The target is replication factor A protein 3 from Lipomycetaceae.

Target sequence: MNADGICPRVNAQYLKPYTESVVRLIGRVTQVNGDTAILDAAGSVTVHSTRDLVFTEGQIFEITGRVNADLSVKALDGINHGSDGNMDNVNKMVELVQRHKAFYYNI

Starting nanobody, numbered sequentially along its chain: QVQLQESGGGLVQPGGSLRLSCAASGSIFIPDLAGWYRQAPGKQRELVAAIKSDGIIKYADSVKGRFTISRDNAKNTVYLQMNSLKPEDTAVYYCTALYLRLLGMYWGQGTQVTVSS

Modelled complex:
């Protein structure tokens, strides 16, 4: 993770290059099991929560977290964007910034 | 809710100039990135110019030195000044804006630019 909140935005398709790094994962919660949630972000991602982050099924979360070797994400922080967003539009945004990282690196 | 409206397209002779405008409505936020793409018939949509909220600008190689992107944040508008236009610049030009807090990238409906004698 970069100091000024410059974390790459990712989805399930872009987790592998960022193992052991901090990323911004954006996805819709599809399942909540205690302190673990499954997010749909162009694929399923397991997110391990902290005590301060409460997931709600159906809500879109932007998770700042560390990517584990098994491609789960340990959340460090999160923003709840509500239920009204369009994940197709979000995933297209992630695709754009990932394909053009040199220009979009701090988005 | 966010809507982008392009204007300023039209027919111009080679060597001429046009200024495109893109006004955003439905949001009070400054986009994190705004820009212009174009699509000629039978071709894929390609980046022309983009400006980030921090002022960093990127141009396609084919337009460097001829096109200038700028913005007026008070009017929520981004501009593309196109000089020394060539027939190969003929395309539909699309405005785009990325709003991270809205988790989305938005597109206008496009404005036709035709460079022809």

Every structure here, and every verdict that a change strengthened, weakened or maintained binding, came from computation rather than measurement.

Round 1 made the replacement A50->F in CDR2 of the nanobody, where the small alanine touched only target F103. The variant was expected to be a far stronger binder and became the parent. The phenylalanine kept that contact and also reached target L96 and H100, all in a helical region. Nearby contacts shifted too: binder L33 exchanged target Y104 for L96, and binder K52 gained a hydrogen bond to the backbone of target Y104. The ring probably filled a largely nonpolar space that a methyl group had left open.

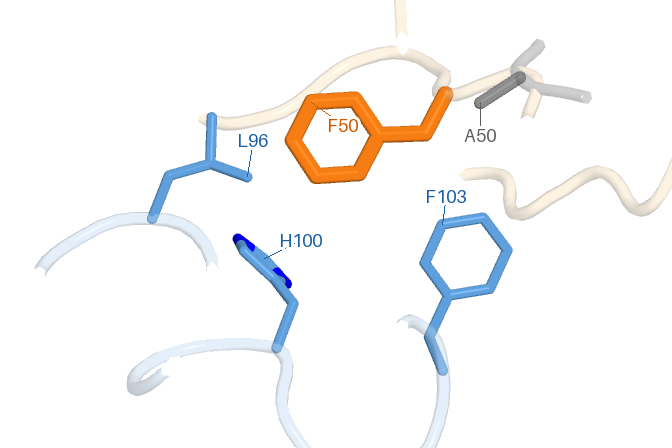
A50->F beside target L96, H100 and F103, with the old side chain in gray, the new one in orange and target residues in blue. Dashes in these pictures mark polar contacts in a single prediction; some don't hold up in repeat predictions, and the text doesn't count them.

In round 2, F50->R exchanged the ring lying against target L96, H100 and F103 for a long, charged side chain. A far weaker binder was expected, and the parent was kept. The arginine variant could not be placed reliably on the target. Length was apparently no substitute for a hydrophobic ring, perhaps because burying a charge here cost too much.

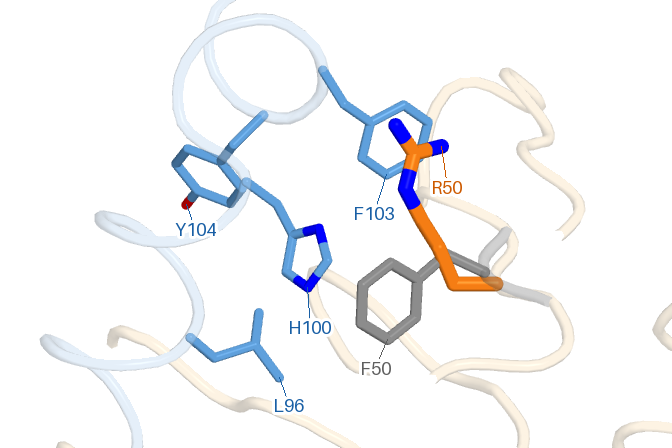
F50->R laid onto the parent's pose, with target L96, H100, F103 and Y104.

Round 3 tested K52->E in CDR2. The lysine rested against target F103 and Y104 and formed hydrogen bonds with their backbone and with target N106. With glutamate, the nanobody was expected to be a far weaker binder, so the lysine stayed. No dependable complex emerged. Lysine can donate hydrogen bonds to backbone carbonyls near the end of a helix, whereas a carboxylate cannot and would probably be repelled by them.

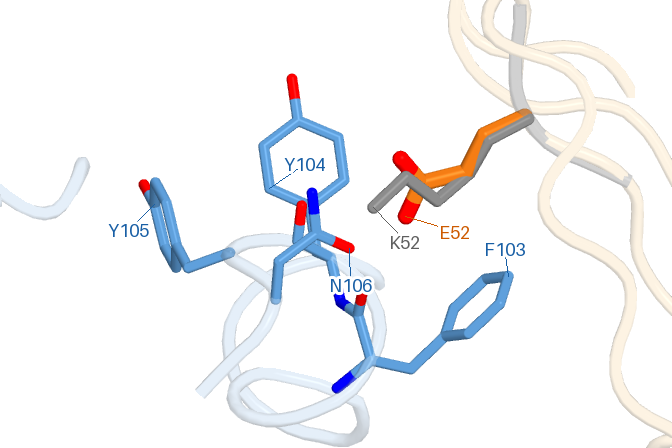
K52->E laid onto the parent's pose, with target F103, Y104, Y105 and N106.

Round 4 introduced K58->W, at a CDR2 lysine that hydrogen-bonded to target H100 and lay along target F103. The result was expected to be a far weaker binder and was set aside. Tryptophan still touched F103, but the bond to H100 disappeared, and binder F50 lost its contacts with target L96 and H100. The bulky indole seems to have both removed a polar link and unsettled the neighboring ring.

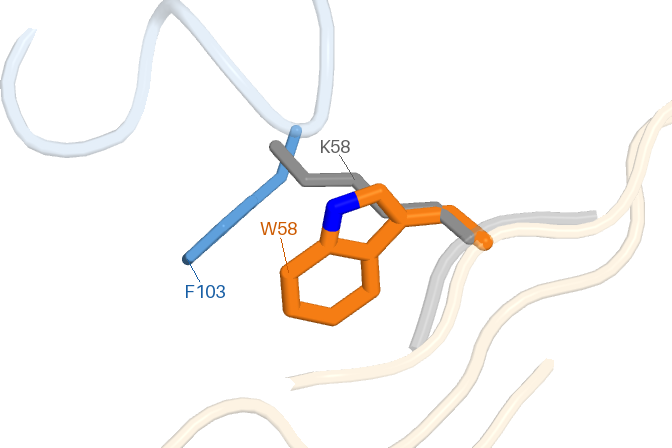
K58->W beside target F103, with the parent laid onto the new pose.

Round 5 moved to CDR3 with L103->H. This binder leucine sat against I26 and H81, both in strands of the target. The histidine variant was expected to be a far weaker binder than the parent, which remained in place. Histidine preserved both contacts and even added a hydrogen bond to target H81. That bond presumably did not repay the cost of putting a flat, polar ring where a branched hydrocarbon had fitted.

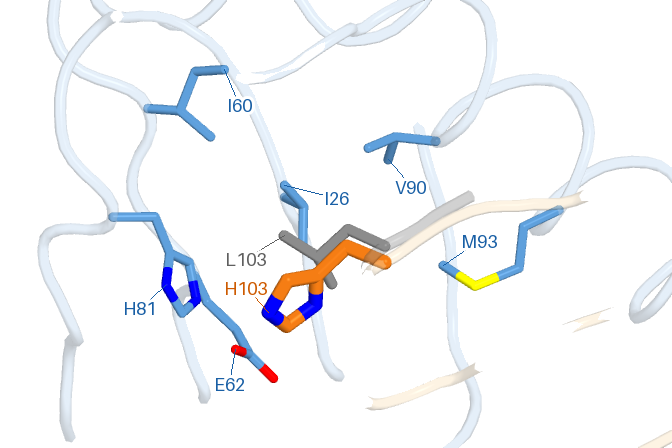
L103->H among target I26, I60, E62, H81, V90 and M93.

In round 6, F50->S put a small hydroxyl-bearing side chain in place of the ring that met target L96, H100 and F103. This was expected to give a far weaker binder and was not adopted. Its position on the target was left uncertain. Serine would have reopened the space filled in round 1 while offering a polar group to mostly nonpolar neighbors.

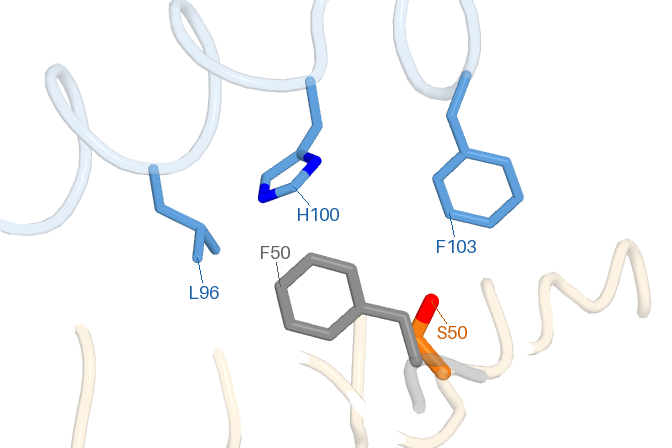
F50->S with target L96, H100 and F103.

Round 7 made K52->S, shortening the side chain that bonded to target N106 and to the backbone of target F103 and Y104. The expectation was a far weaker binder, and the parent stood. No reliable binding arrangement was found. Since a neutral residue fared badly as well, repulsion of glutamate was unlikely to be the whole story in round 3. The site probably needed the reach and the positively charged donor group of lysine.

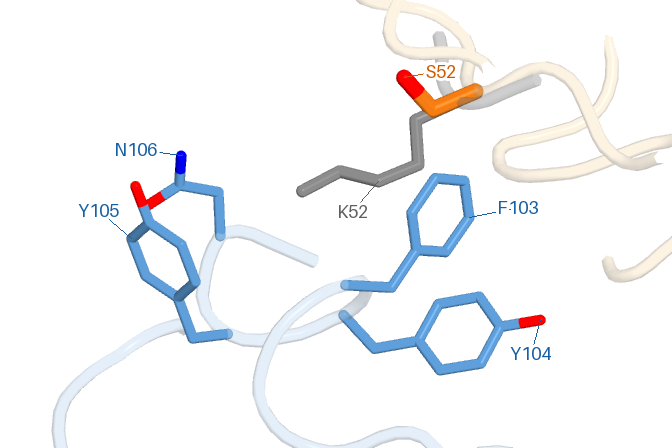
K52->S with target F103, Y104, Y105 and N106.

Round 8 tried M105->H in CDR3, where the methionine lay across target K92, M93 and L96. The variant was expected to be a weaker binder, though the drop was smaller than in the preceding rounds, and methionine was retained. Histidine touched the same residues, while binder L98 gained contact with target L96 and binder L100 with target M93. The contacts alone therefore did not explain the loss. A flexible, nonpolar chain may simply have matched this surface better than a rigid, polar ring.

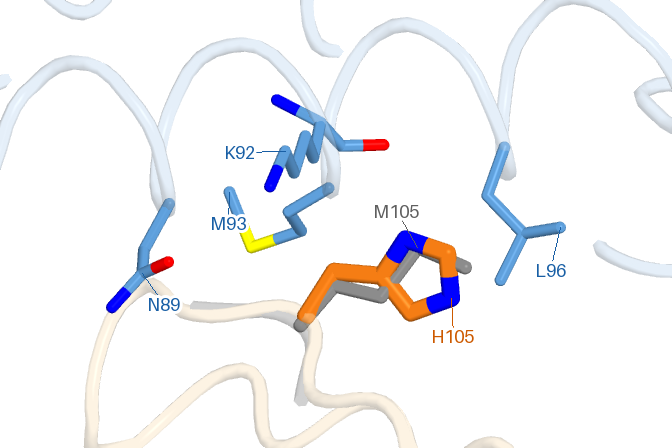
M105->H with target N89, K92, M93 and L96.

Round 9 gave a side chain to a CDR3 glycine with G104->E. The glycine had only grazed target N89 and M93. Expected to be a stronger binder, this variant became the new parent. The glutamate itself still made only marginal contact with those residues, but the backbone of binder M105 gained a hydrogen bond to target N89. Binder L100 also met target M93, while binder L33 lost target L96. The benefit may have been indirect, since replacing glycine restricts the backbone and could have steadied the loop.

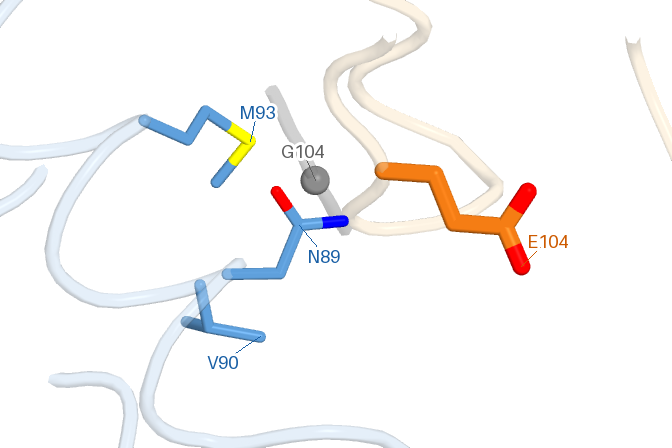
G104->E with target N89, V90 and M93.

In round 10, L98->G removed a CDR3 side chain that pressed against target M93. The nanobody was then expected to be a far weaker binder, and the leucine was kept. Glycine had no persistent contact with the target, and binder M105 lost touch with target K92, although binder L33 regained target L96. The replacement likely left a gap over M93 and may also have loosened the loop.

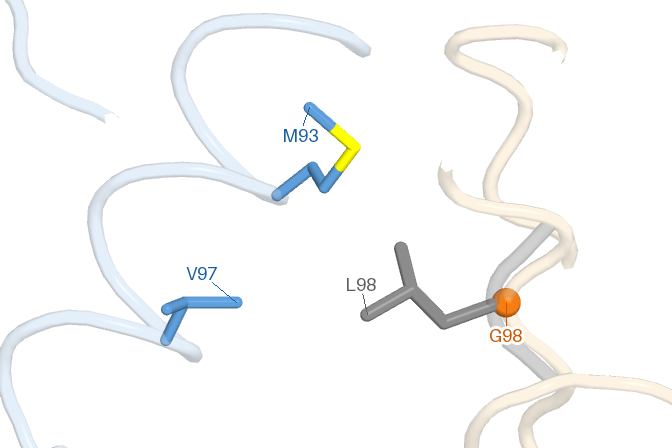
L98->G with target M93 and V97.

Round 11 examined R101->Y, at a CDR3 arginine that only brushed target H81. Tyrosine was expected to make a far weaker binder and was not carried forward. The variant had no trustworthy placement on the target. So slight an original contact did not account for the size of the loss. The arginine might have contributed through its charge or through the shape of the loop.

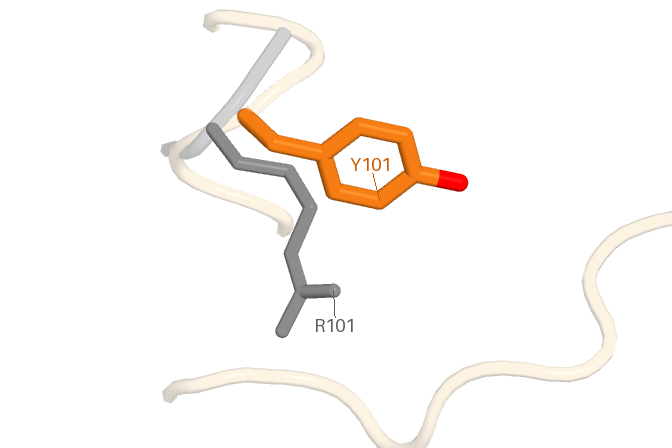
R101->Y, with no target residue close enough to be drawn.

Round 12 repeated L103->H, now in the parent carrying E104, where the binder leucine still rested on target I26 and H81. A far weaker binder was again expected, so the parent did not change. This time the complex could not be modelled with confidence. The agreement between the two backgrounds supported the inference that this patch preferred a nonpolar side chain to histidine.

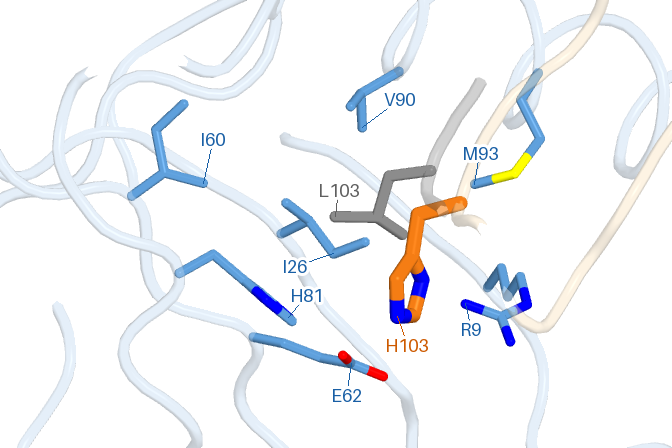
L103->H among target R9, I26, I60, E62, H81, V90 and M93.

Round 13 applied F50->N to the phenylalanine in contact with target L96, H100 and F103. The asparagine variant was expected to be a far weaker binder and was discarded. It too lacked a well-defined position on the target. Arginine, serine and asparagine differ widely in size, but all are polar, and even the original alanine had supported a defined complex. Position 50 thus appeared to need nonpolar character, with a ring serving much better than a methyl group.

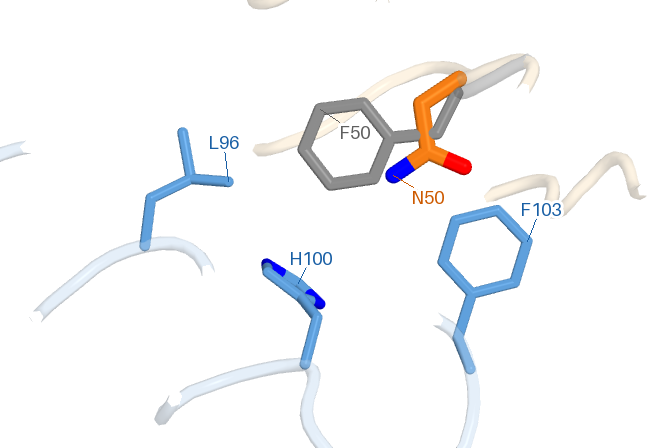
F50->N laid onto the parent's pose, with target L96, H100 and F103.

Round 14 enlarged a CDR3 residue with L100->W. The leucine touched target R9, M93 and Y104. The new variant was expected to be a far stronger binder and took over as the parent. Tryptophan kept R9 and M93, extended to target I26, V94 and V97, and hydrogen-bonded to target Y104. Binder L103 also reached target V90, while binder M105 gave up its backbone bond to target N89 and its contact with K92. The indole probably filled a hydrophobic recess between strand and helix that leucine had only partly occupied, with its NH suited to the tyrosine.

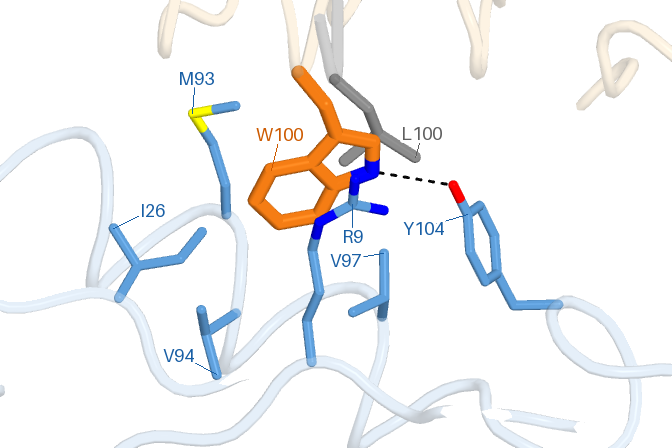
L100->W among target R9, I26, M93, V94, V97 and Y104.

Round 15 tested I56->P in CDR2, where the isoleucine leaned on target F103. The variant was expected to be about as strong a binder as the parent, which was retained. Proline barely reached F103, and binder K52 lost its hydrogen bonds to target N106 and the F103 backbone, while binder L33 gained contact with target Y104. The isoleucine contact thus seemed dispensable. So did some of the individual bonds made by K52, even though replacing that lysine had been costly.

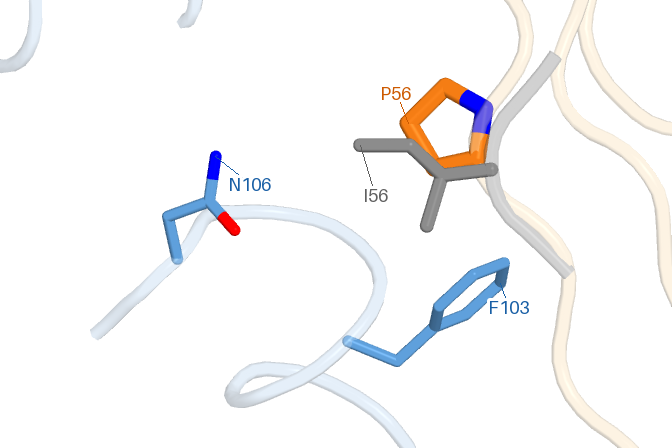
I56->P with target F103 and N106.

In round 16, I57->L exchanged one isomer for another at a CDR2 position that only skimmed target F103. Neither a stronger nor a weaker binder was expected, and the parent was left as it was. Leucine made the same glancing contact, consistent with a conservative change at the edge of the interface.

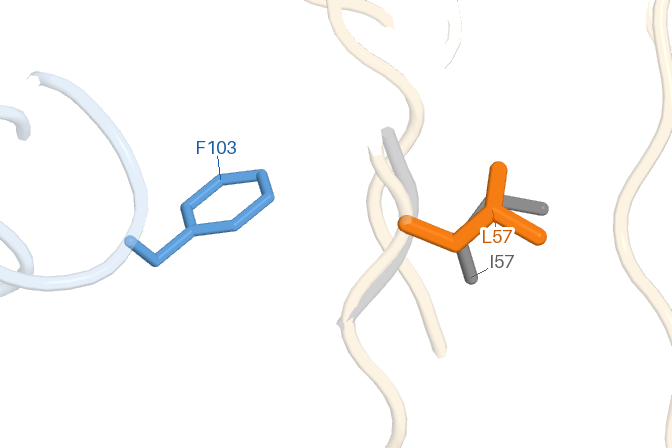
I57->L with target F103.

The best design overall was the parent from round 14, carrying A50->F + G104->E + L100->W. It was expected to be a far stronger binder than the starting nanobody, and its interface was predicted with confidence. In its final model, binder E104 touched and hydrogen-bonded to target N89, and binder L103 also contacted target I60.

Final sequence: QVQLQESGGGLVQPGGSLRLSCAASGSIFIPDLAGWYRQAPGKQRELVAFIKSDGIIKYADSVKGRFTISRDNAKNTVYLQMNSLKPEDTAVYYCTALYWRLLEMYWGQGTQVTVSS

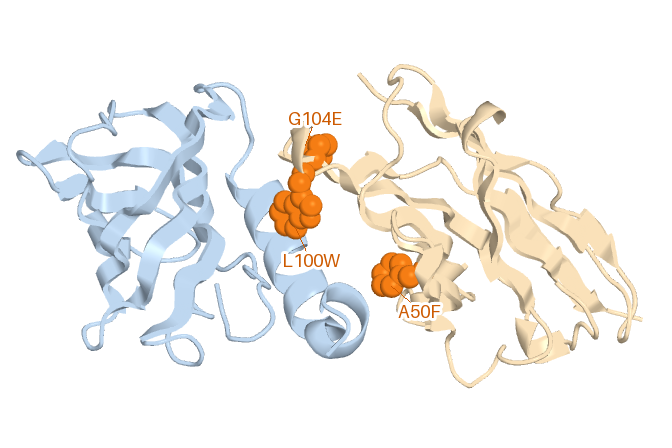
The whole final complex, with the target in pale blue, the binder in pale orange and the side chains that differ from the start as orange spheres.

For this target, the predictions favored large hydrophobic side chains at two sites. One was phenylalanine at binder position 50, against target L96, H100 and F103. The other was tryptophan at binder position 100, among target R9, I26, M93, V94 and V97 and bonded to Y104. Around them, aliphatic or methionine side chains were preferred: binder L98 over target M93, L103 against target I26, I60, H81 and V90, and M105 along target M93 and L96.

The favored polar residues were long ones, with binder K52 reaching the backbone around target F103 and Y104, and binder K58 reaching target H100. Glutamate was preferred to glycine at binder position 104, near target N89, and R101 was worth keeping for reasons the contacts did not reveal. Binder positions 56 and 57 tolerated the replacements tried. The predictions argued against polar residues at binder position 50, histidine at 103 or 105, glycine at 98, glutamate or serine at 52, tryptophan at 58 and tyrosine at 101. Aromatic bulk was favored where nonpolar space appeared to be waiting for it, and an added hydrogen bond did not by itself make a better predicted binder.